An arginine on a helix of the oxidoreductase-like domain-containing protein from Gammaproteobacteria marks one end of the target site, where it hydrogen-bonds to the backbone at the tip of a 79-residue helical minibinder. Beside it lies a largely hydrophobic patch, and at the far end is a loop bearing charged side chains. All structures and binding outcomes described here are computed rather than measured.

Target sequence: MSIKPDRITAMQQIIDAVKAEFPLYQQDTFTCGPDNSCVGCPKKLMDLVDTELQYWQHQLDRGIAPGFDDLNQFGKMCKNVRRALVRNNRITA

Starting binder sequence: PPPAGDTPESRAAVEEAVKYMDAGIADLEKNGPAVPPAKIEEYFEEADKIGKEHEPNMSKDEQDKAALFFYLIVVVLIQ

The predicted pose of the binder on its target:
């Protein structure tokens, strides 16, 4: 295999994959707050992910490559958020 | 402090890491979603260790291989 993405290309492809797989823009009718129970609070999780995507998209647009620590932490965030989304029936396993 | 990049021991360690990544890349490309979750966790942990321990001793081509490995791990992980 002679084609290998650099870290900028890899992070861009990860951003694109997350946008395709996570329900970032679905507005369900539940609320997260004292008056309504929130099971895993998917809205807040999607806001967190969206914030991280915007940050890294901005960094990549400026030609700033993520470190391997950044890739690892982003991957851990995605894993934890996916687990919460599955637990709350927002995506299928 | 930075490791002594071109020692035989550091090159041997990087070459072992590259062999691991090559095997993992091939597995992820072939099996994708069929890779067991425990194996995906292993790949994720080992990729992190490789980056932390060996990045200063890796060539550009070897670093690009690590980036591919991370990409494939995350893509499988989120699907």

The binder meets the target with its second and third helices. Each trial is compared with the reference, the best design so far, which is initially the starting sequence.

## Trial 1: D61K

Binder Asp61, on helix 3, only grazes target Lys4, and D61K reverses its charge. The substitution is predicted to be neutral and is not kept. Lys61 makes no lasting contact with the target, which suggests that charge at this peripheral position matters little in this design.

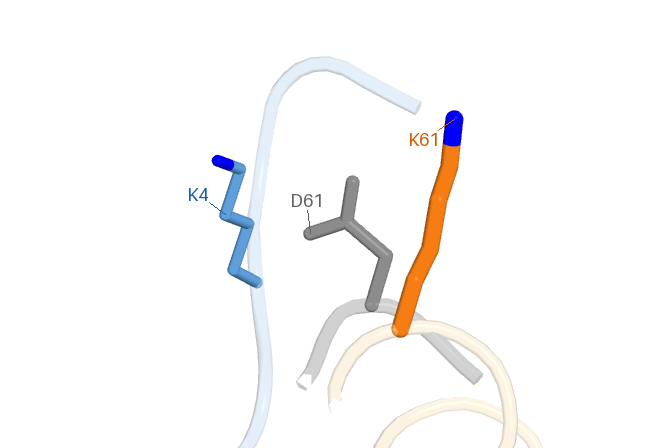
D61K near target Lys4, with the old side chain in gray, the new one in orange and the target in blue. Dashes in these pictures mark polar contacts in a single prediction; the text goes by what most predictions agree on, which may be fewer bonds.

## Trial 2: D48L/D64Q/I78D

Binder Asp48, on helix 2, rests against target Asn72, close to the like charge of Asp69. On helix 3, Asp64 touches target Lys4 and Asp6, while Ile78 sits among target Ala17, Val18, Glu21, Phe22 and Cys78, its backbone hydrogen-bonded to Arg82.

The variant scores far below the reference and yields no reliable bound model. Placing a carboxylate in a mostly nonpolar pocket beside a glutamate is a plausible cause, although the three substitutions cannot be separated.

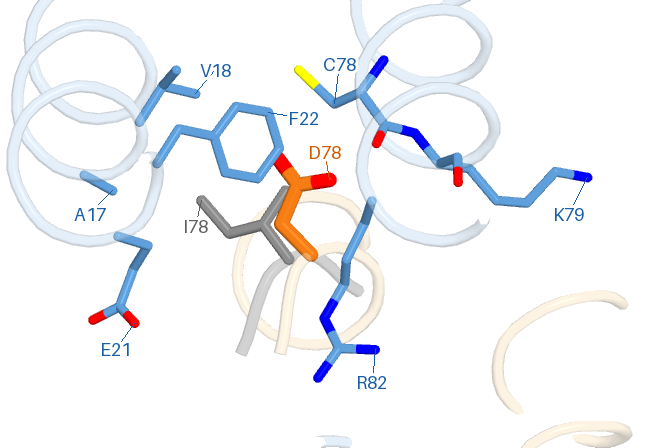
I78D, overlaid on the reference pose, with target Ala17, Val18, Glu21, Phe22, Cys78 and Arg82.

## Trial 3: Q63I/A67I/I78F

Along binder helix 3, Gln63 brushes target Arg7 and Phe68, Ala67 lies against target Asp6 and Arg7, and Ile78 occupies the pocket by target Phe22. Replacing all three is predicted to be strongly deleterious, and the binder cannot be placed with confidence. Extra bulk at positions 67 and 78 may keep the helix from seating, but no single substitution can be blamed.

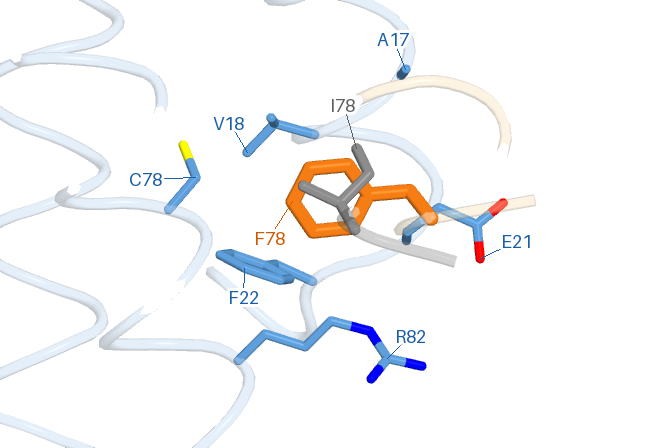
I78F with target Ala17, Val18, Glu21, Phe22, Cys78 and Arg82.

## Trial 4: G51I/D64Y

Binder Gly51, on helix 2, makes only glancing contact with target Phe68, and binder Asp64 meets the target loop at Lys4 and Asp6. With both enlarged, the design scores far below the reference. No trustworthy pose emerges. A glycine can leave room for a neighbouring ring, so a branched isoleucine might crowd target Phe68, though the tyrosine could also contribute.

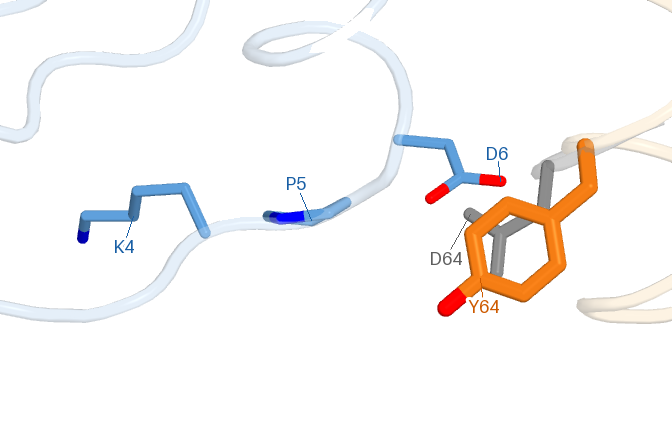
D64Y beside target Lys4, Pro5 and Asp6.

## Trial 5: Y71L

Binder Tyr71, midway along helix 3, leans on target Gln13. Y71L is predicted to be neutral, so the reference stands. Leucine still reaches Gln13, suggesting that the ring and hydroxyl are dispensable. Elsewhere, gains and losses may offset each other: binder Glu41 acquires a salt bridge to target Arg83, for example, while binder Ile78 loses touch with target Cys78.

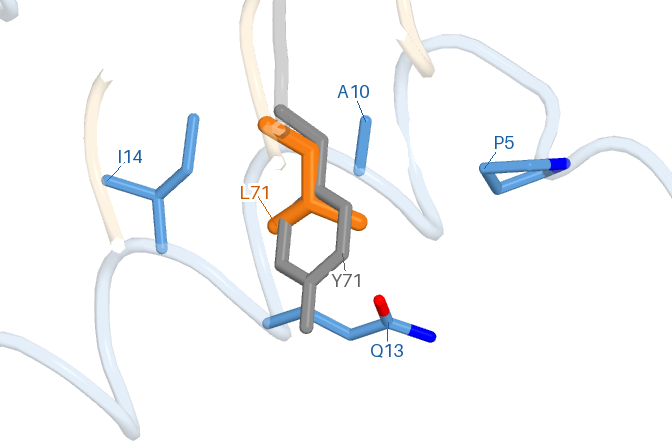
Y71L with target Pro5, Ala10, Gln13 and Ile14.

## Trial 6: E29D

E29D shortens an acidic side chain on binder helix 1 that has no persistent contact with the target. The variant scores about level with the reference and is set aside. Asp29 also stays off the interface and has the same charge, so the target probably sees little difference.

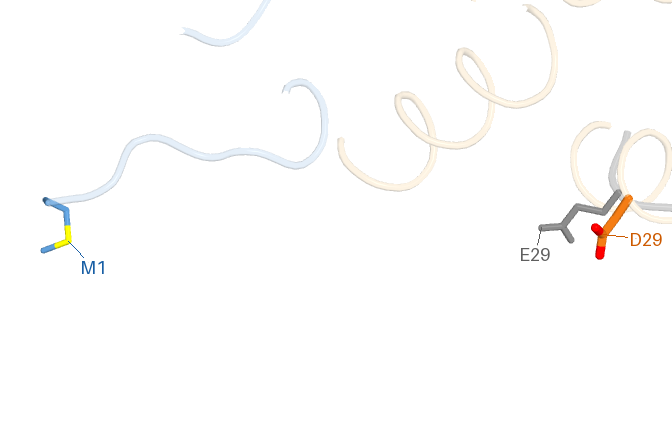
E29D shown with target Met1.

## Trial 7: F44S/L68V

Binder Phe44, on helix 2, lies across target Asn72, Gly75 and Lys76, and Leu68 on helix 3 touches target Pro5. Shrinking both is predicted to be deleterious. Val68 still meets Pro5, but Ser44 has no stable contact with the target. Loss of the ring is the likelier cause, since a glycine in a target helix exposes a flat surface that phenylalanine can cover and serine cannot.

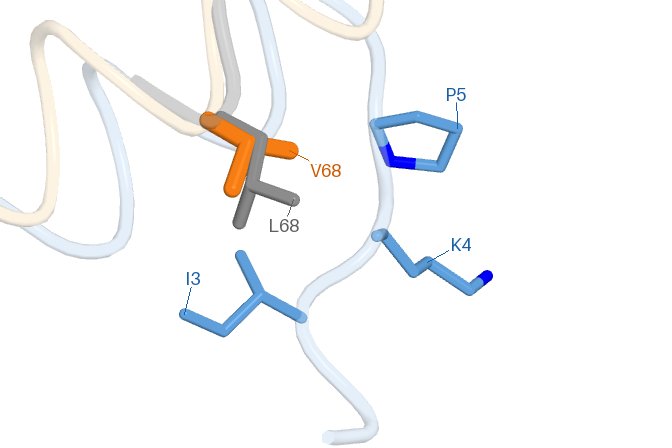
L68V beside target Ile3, Lys4 and Pro5.

## Trial 8: D64P/Y71F

Proline replaces binder Asp64, which contacts target Lys4 and Asp6, and phenylalanine replaces binder Tyr71, which contacts target Gln13. The pair scores below the reference. Pro64 only skims the target loop, Phe71 shifts to target Ala10, and the salt bridge between binder Glu55 and target Arg7 disappears. Proline's constrained backbone may alter how the beginning of helix 3 sits, although either substitution could be responsible.

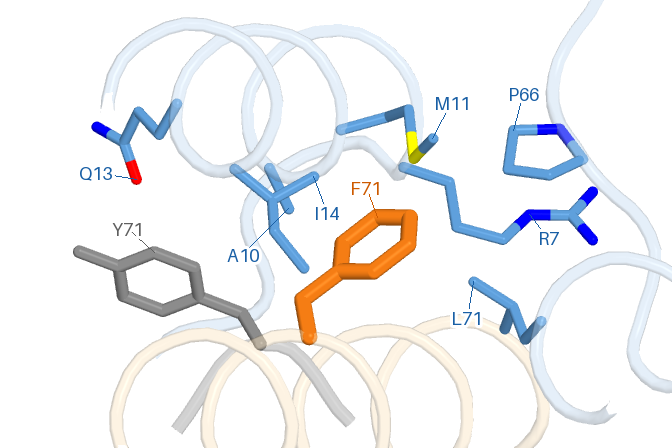
Y71F among target residues including Arg7, Ala10, Gln13 and Ile14.

## Trial 9: L77A

Binder Leu77, near the end of helix 3, rests on target Lys79, and L77A trims it to a methyl group. The substitution is predicted to be strongly beneficial, and the variant becomes the reference.

Ala77 still touches Lys79. Binder Phe44 now reaches that lysine too and trades its packing against target Asn72 for a backbone hydrogen bond, while binder Val74 gains target Gly75. Binder Glu41 no longer packs against Lys79, and the close approach of binder Asp48 to target Asp69 is relieved. The leucine may have acted as a wedge, whose removal lets both helices settle against the target.

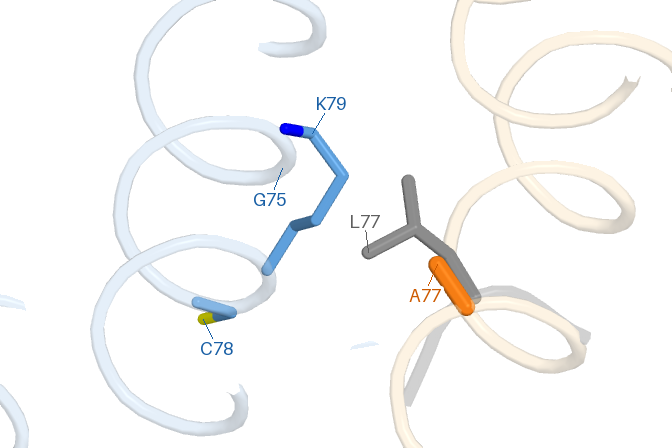
L77A with target Gly75, Cys78 and Lys79.

## Trial 10: F44Y/D48L/D64S

In the new reference, binder Phe44 covers target Gly75, Lys76 and Lys79, Asp48 touches target Asn72, and Asp64 touches target Lys4 and Pro5. The triple substitution scores far below this reference.

Tyr44 hydrogen-bonds to the target backbone at Asn72 and Lys76 but leaves Lys79. Leu48 stays against Asn72, and Ser64 retains only Lys4. Burying a hydroxyl or giving a polar amide a nonpolar neighbour could be costly, but the contacts do not clearly explain so large a drop. Added hydrogen bonds alone are a poor guide to the outcome.

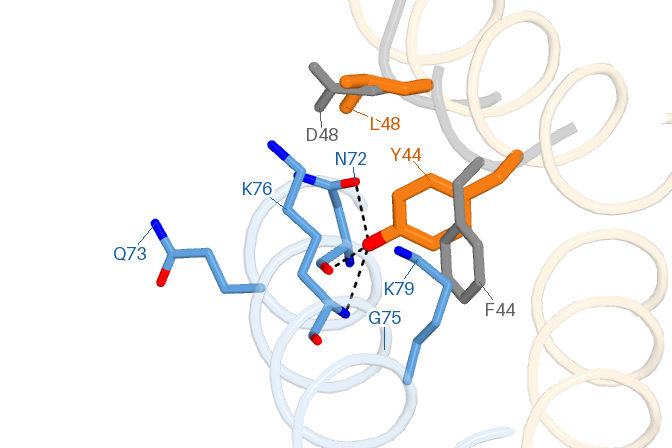
F44Y/D48L with target Asn72, Gln73, Gly75, Lys76 and Lys79.

## Trial 11: Y71L/V74T

On binder helix 3, Tyr71 contacts target Gln13, and Val74, a turn further on, contacts target Ile14 and Gly75. The pair of substitutions is predicted to be beneficial, and both join L77A in the reference.

Leu71 spreads over target Ala10, Gln13 and Ile14, while Thr74, similar in shape to valine, keeps the same partners. Leucine's fit on this nonpolar stretch may help. Yet Y71L alone is neutral in the starting design, so the gain may depend on Thr74, on the Ala77 background, or on both.

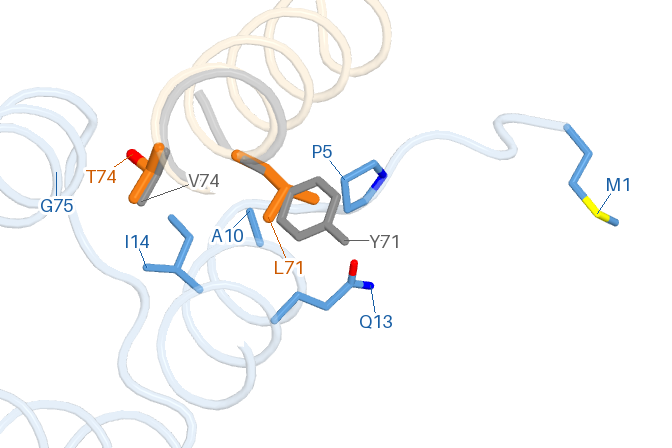
Y71L/V74T among target residues including Ala10, Gln13, Ile14 and Gly75.

## Trial 12: D64N/K65E/A66L

Early in binder helix 3, Asp64 touches target Lys4 and Pro5, Lys65 lies against target Lys4, and Ala66 meets target Phe68. The variant scores above the reference and replaces it, carrying all three substitutions forward.

Asn64 adds contact with target Asp6, Glu65 forms a salt bridge with target Lys4, and Leu66 offers target Phe68 a larger nonpolar surface. Each makes chemical sense: an acid is removed near an acid, opposite charges are paired, and an aromatic ring is probably better covered. Their individual shares remain unknown.

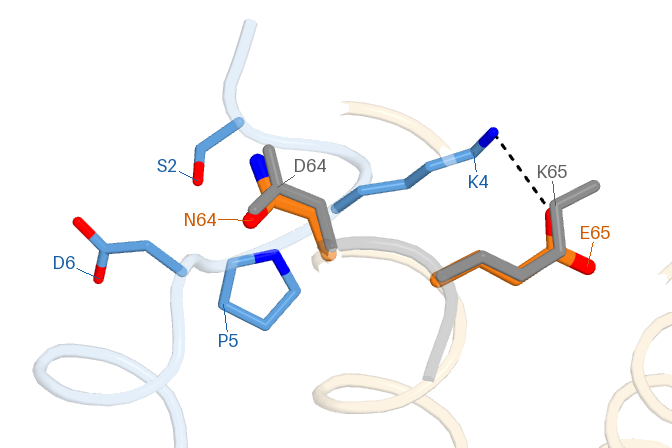
D64N/K65E beside target Ser2, Lys4, Pro5 and Asp6.

## Trial 13: N64Y/T74L

Binder Asn64 lies along target Lys4, Pro5 and Asp6, and binder Thr74 sits between target Ile14 and Gly75. Enlarging both is predicted to be strongly deleterious, leaving no dependable model of the complex. Position 74 faces two target helices at once, where a longer side chain may not fit, but this trial alone cannot tell that from an effect of the tyrosine.

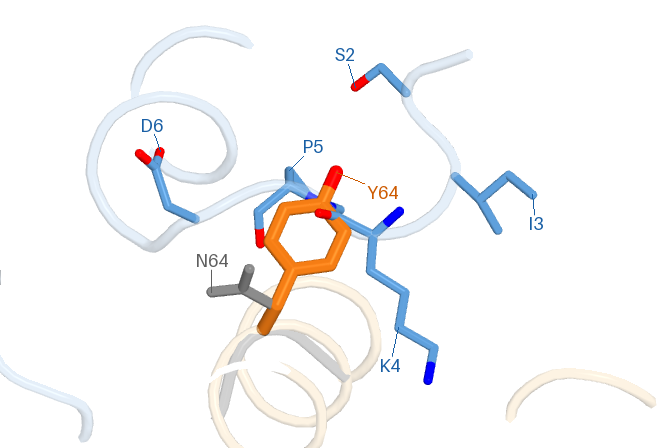
N64Y, overlaid on the reference pose, with target Ser2, Ile3, Lys4, Pro5 and Asp6.

## Trial 14: N64Y

Here N64Y is made alone, replacing the binder asparagine that touches target Lys4, Pro5 and Asp6. It is predicted to be neutral, and Asn64 stays. Tyr64 keeps the same partners, so the loop appears to accommodate a ring. This points to T74L as the source of the drop in trial 13, at least alongside Tyr64. It also casts suspicion on G51I in trial 4, though that background differs.

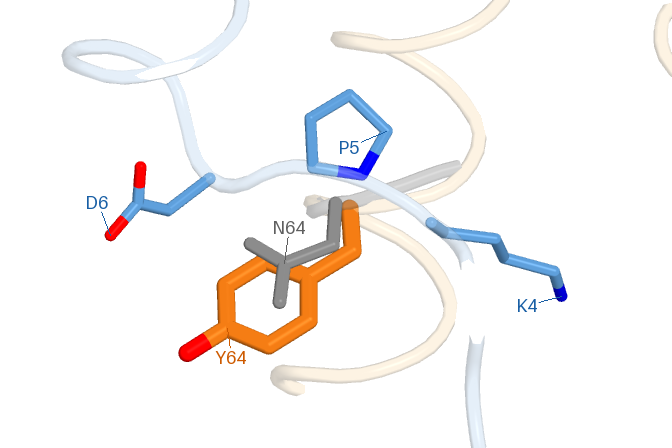
N64Y beside target Lys4, Pro5 and Asp6.

## Trial 15: A67K/F70R/I78E

Three nonpolar residues of binder helix 3 become charged: Ala67, next to target Arg7; Phe70, against target Phe68, Leu71 and Asn72; and Ile78, in the pocket bordered by target Glu21. The design scores far below the reference, with no convincing bound arrangement. Lys67 and Glu78 would each approach a like charge, and Arg70 would put a charge against hydrophobic side chains. Any of these could contribute.

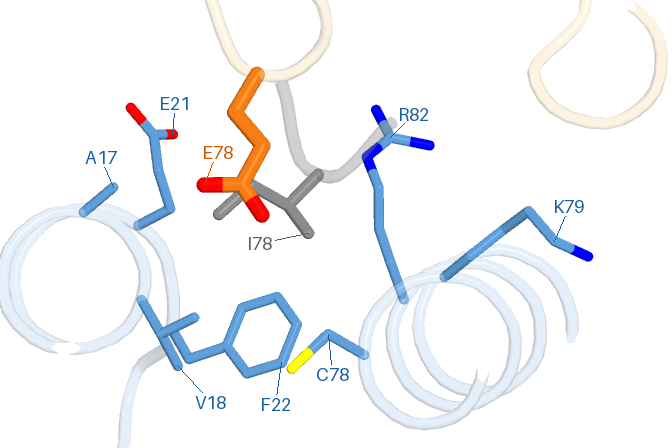
I78E, overlaid on the reference pose, with target Ala17, Val18, Glu21, Phe22, Cys78 and Arg82.

## Trial 16: I78F

I78F by itself changes the binder residue nestled among target Ala17, Val18, Glu21, Phe22 and Cys78. It is predicted to be deleterious. Phe78 keeps all those neighbours and the backbone hydrogen bond to target Arg82. Binder Glu41 gains a salt bridge to target Arg83, but binder Leu71 loses target Ile14. The ring may fit only by displacing helix 3 a little, so unchanged local contacts need not mean an equally good fit.

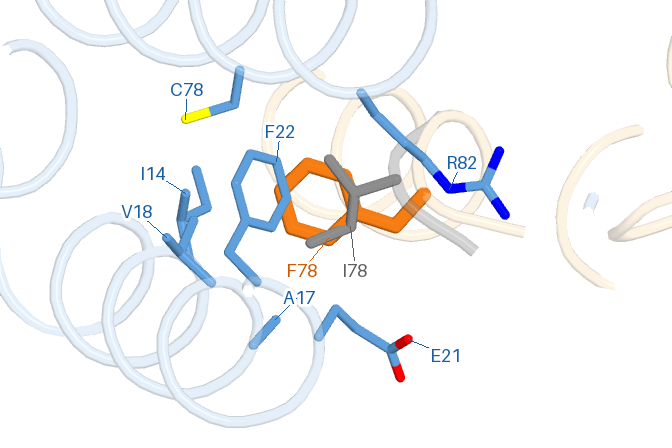
I78F with target Ile14, Ala17, Val18, Glu21, Phe22, Cys78 and Arg82.

## The final design and what the target wants

The best design is that of trial 12. It carries D64N/K65E/A66L/Y71L/V74T/L77A, scores far above the start and has a confidently predicted interface.

Final binder sequence: PPPAGDTPESRAAVEEAVKYMDAGIADLEKNGPAVPPAKIEEYFEEADKIGKEHEPNMSKDEQNELALFFLLITVVAIQ

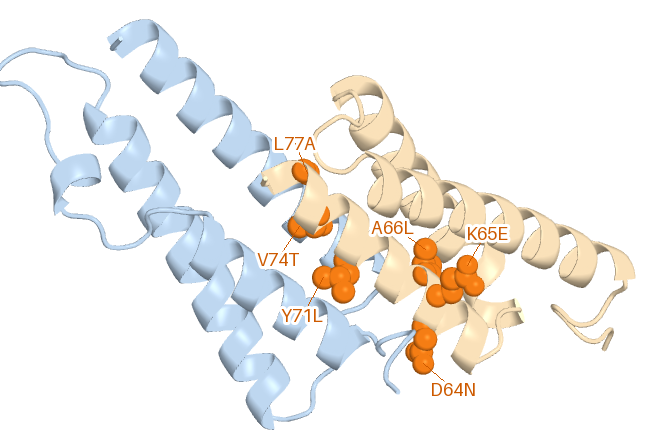
The final complex, with the target in pale blue, the binder in pale orange and the side chains that differ from the start as orange spheres.

The predictions favor a closely fitted, mostly nonpolar face on binder helix 3. Ile78 fills the pocket by target Val18 and Phe22, while the backbone of binder residues 78 and 79 engages target Arg82. Binder Phe70 and Leu66 cover target Phe68, and binder Leu71 lies against target Gln13 and Ile14. Compact residues are favored between these larger ones: alanine at 77, the clearest single gain, a side chain the size of threonine or valine at 74, and probably alanine at 67. On helix 2, the favored designs keep Phe44 over target Gly75, along with Asp48 and Gly51, though these are varied only in combinations.

At the rim, the predictions favor complementary charge, with binder Glu55 paired to target Arg7 and binder Glu65 and Asp61 to target Lys4. Binder position 64 accepts either asparagine or tyrosine. They disfavor leucine at 74 or 77 and phenylalanine at 78. On the less direct evidence of combined substitutions, they also disfavor charges at 67, 70 and 78, bulk at 51 and 67, serine or tyrosine at 44, and proline at 64.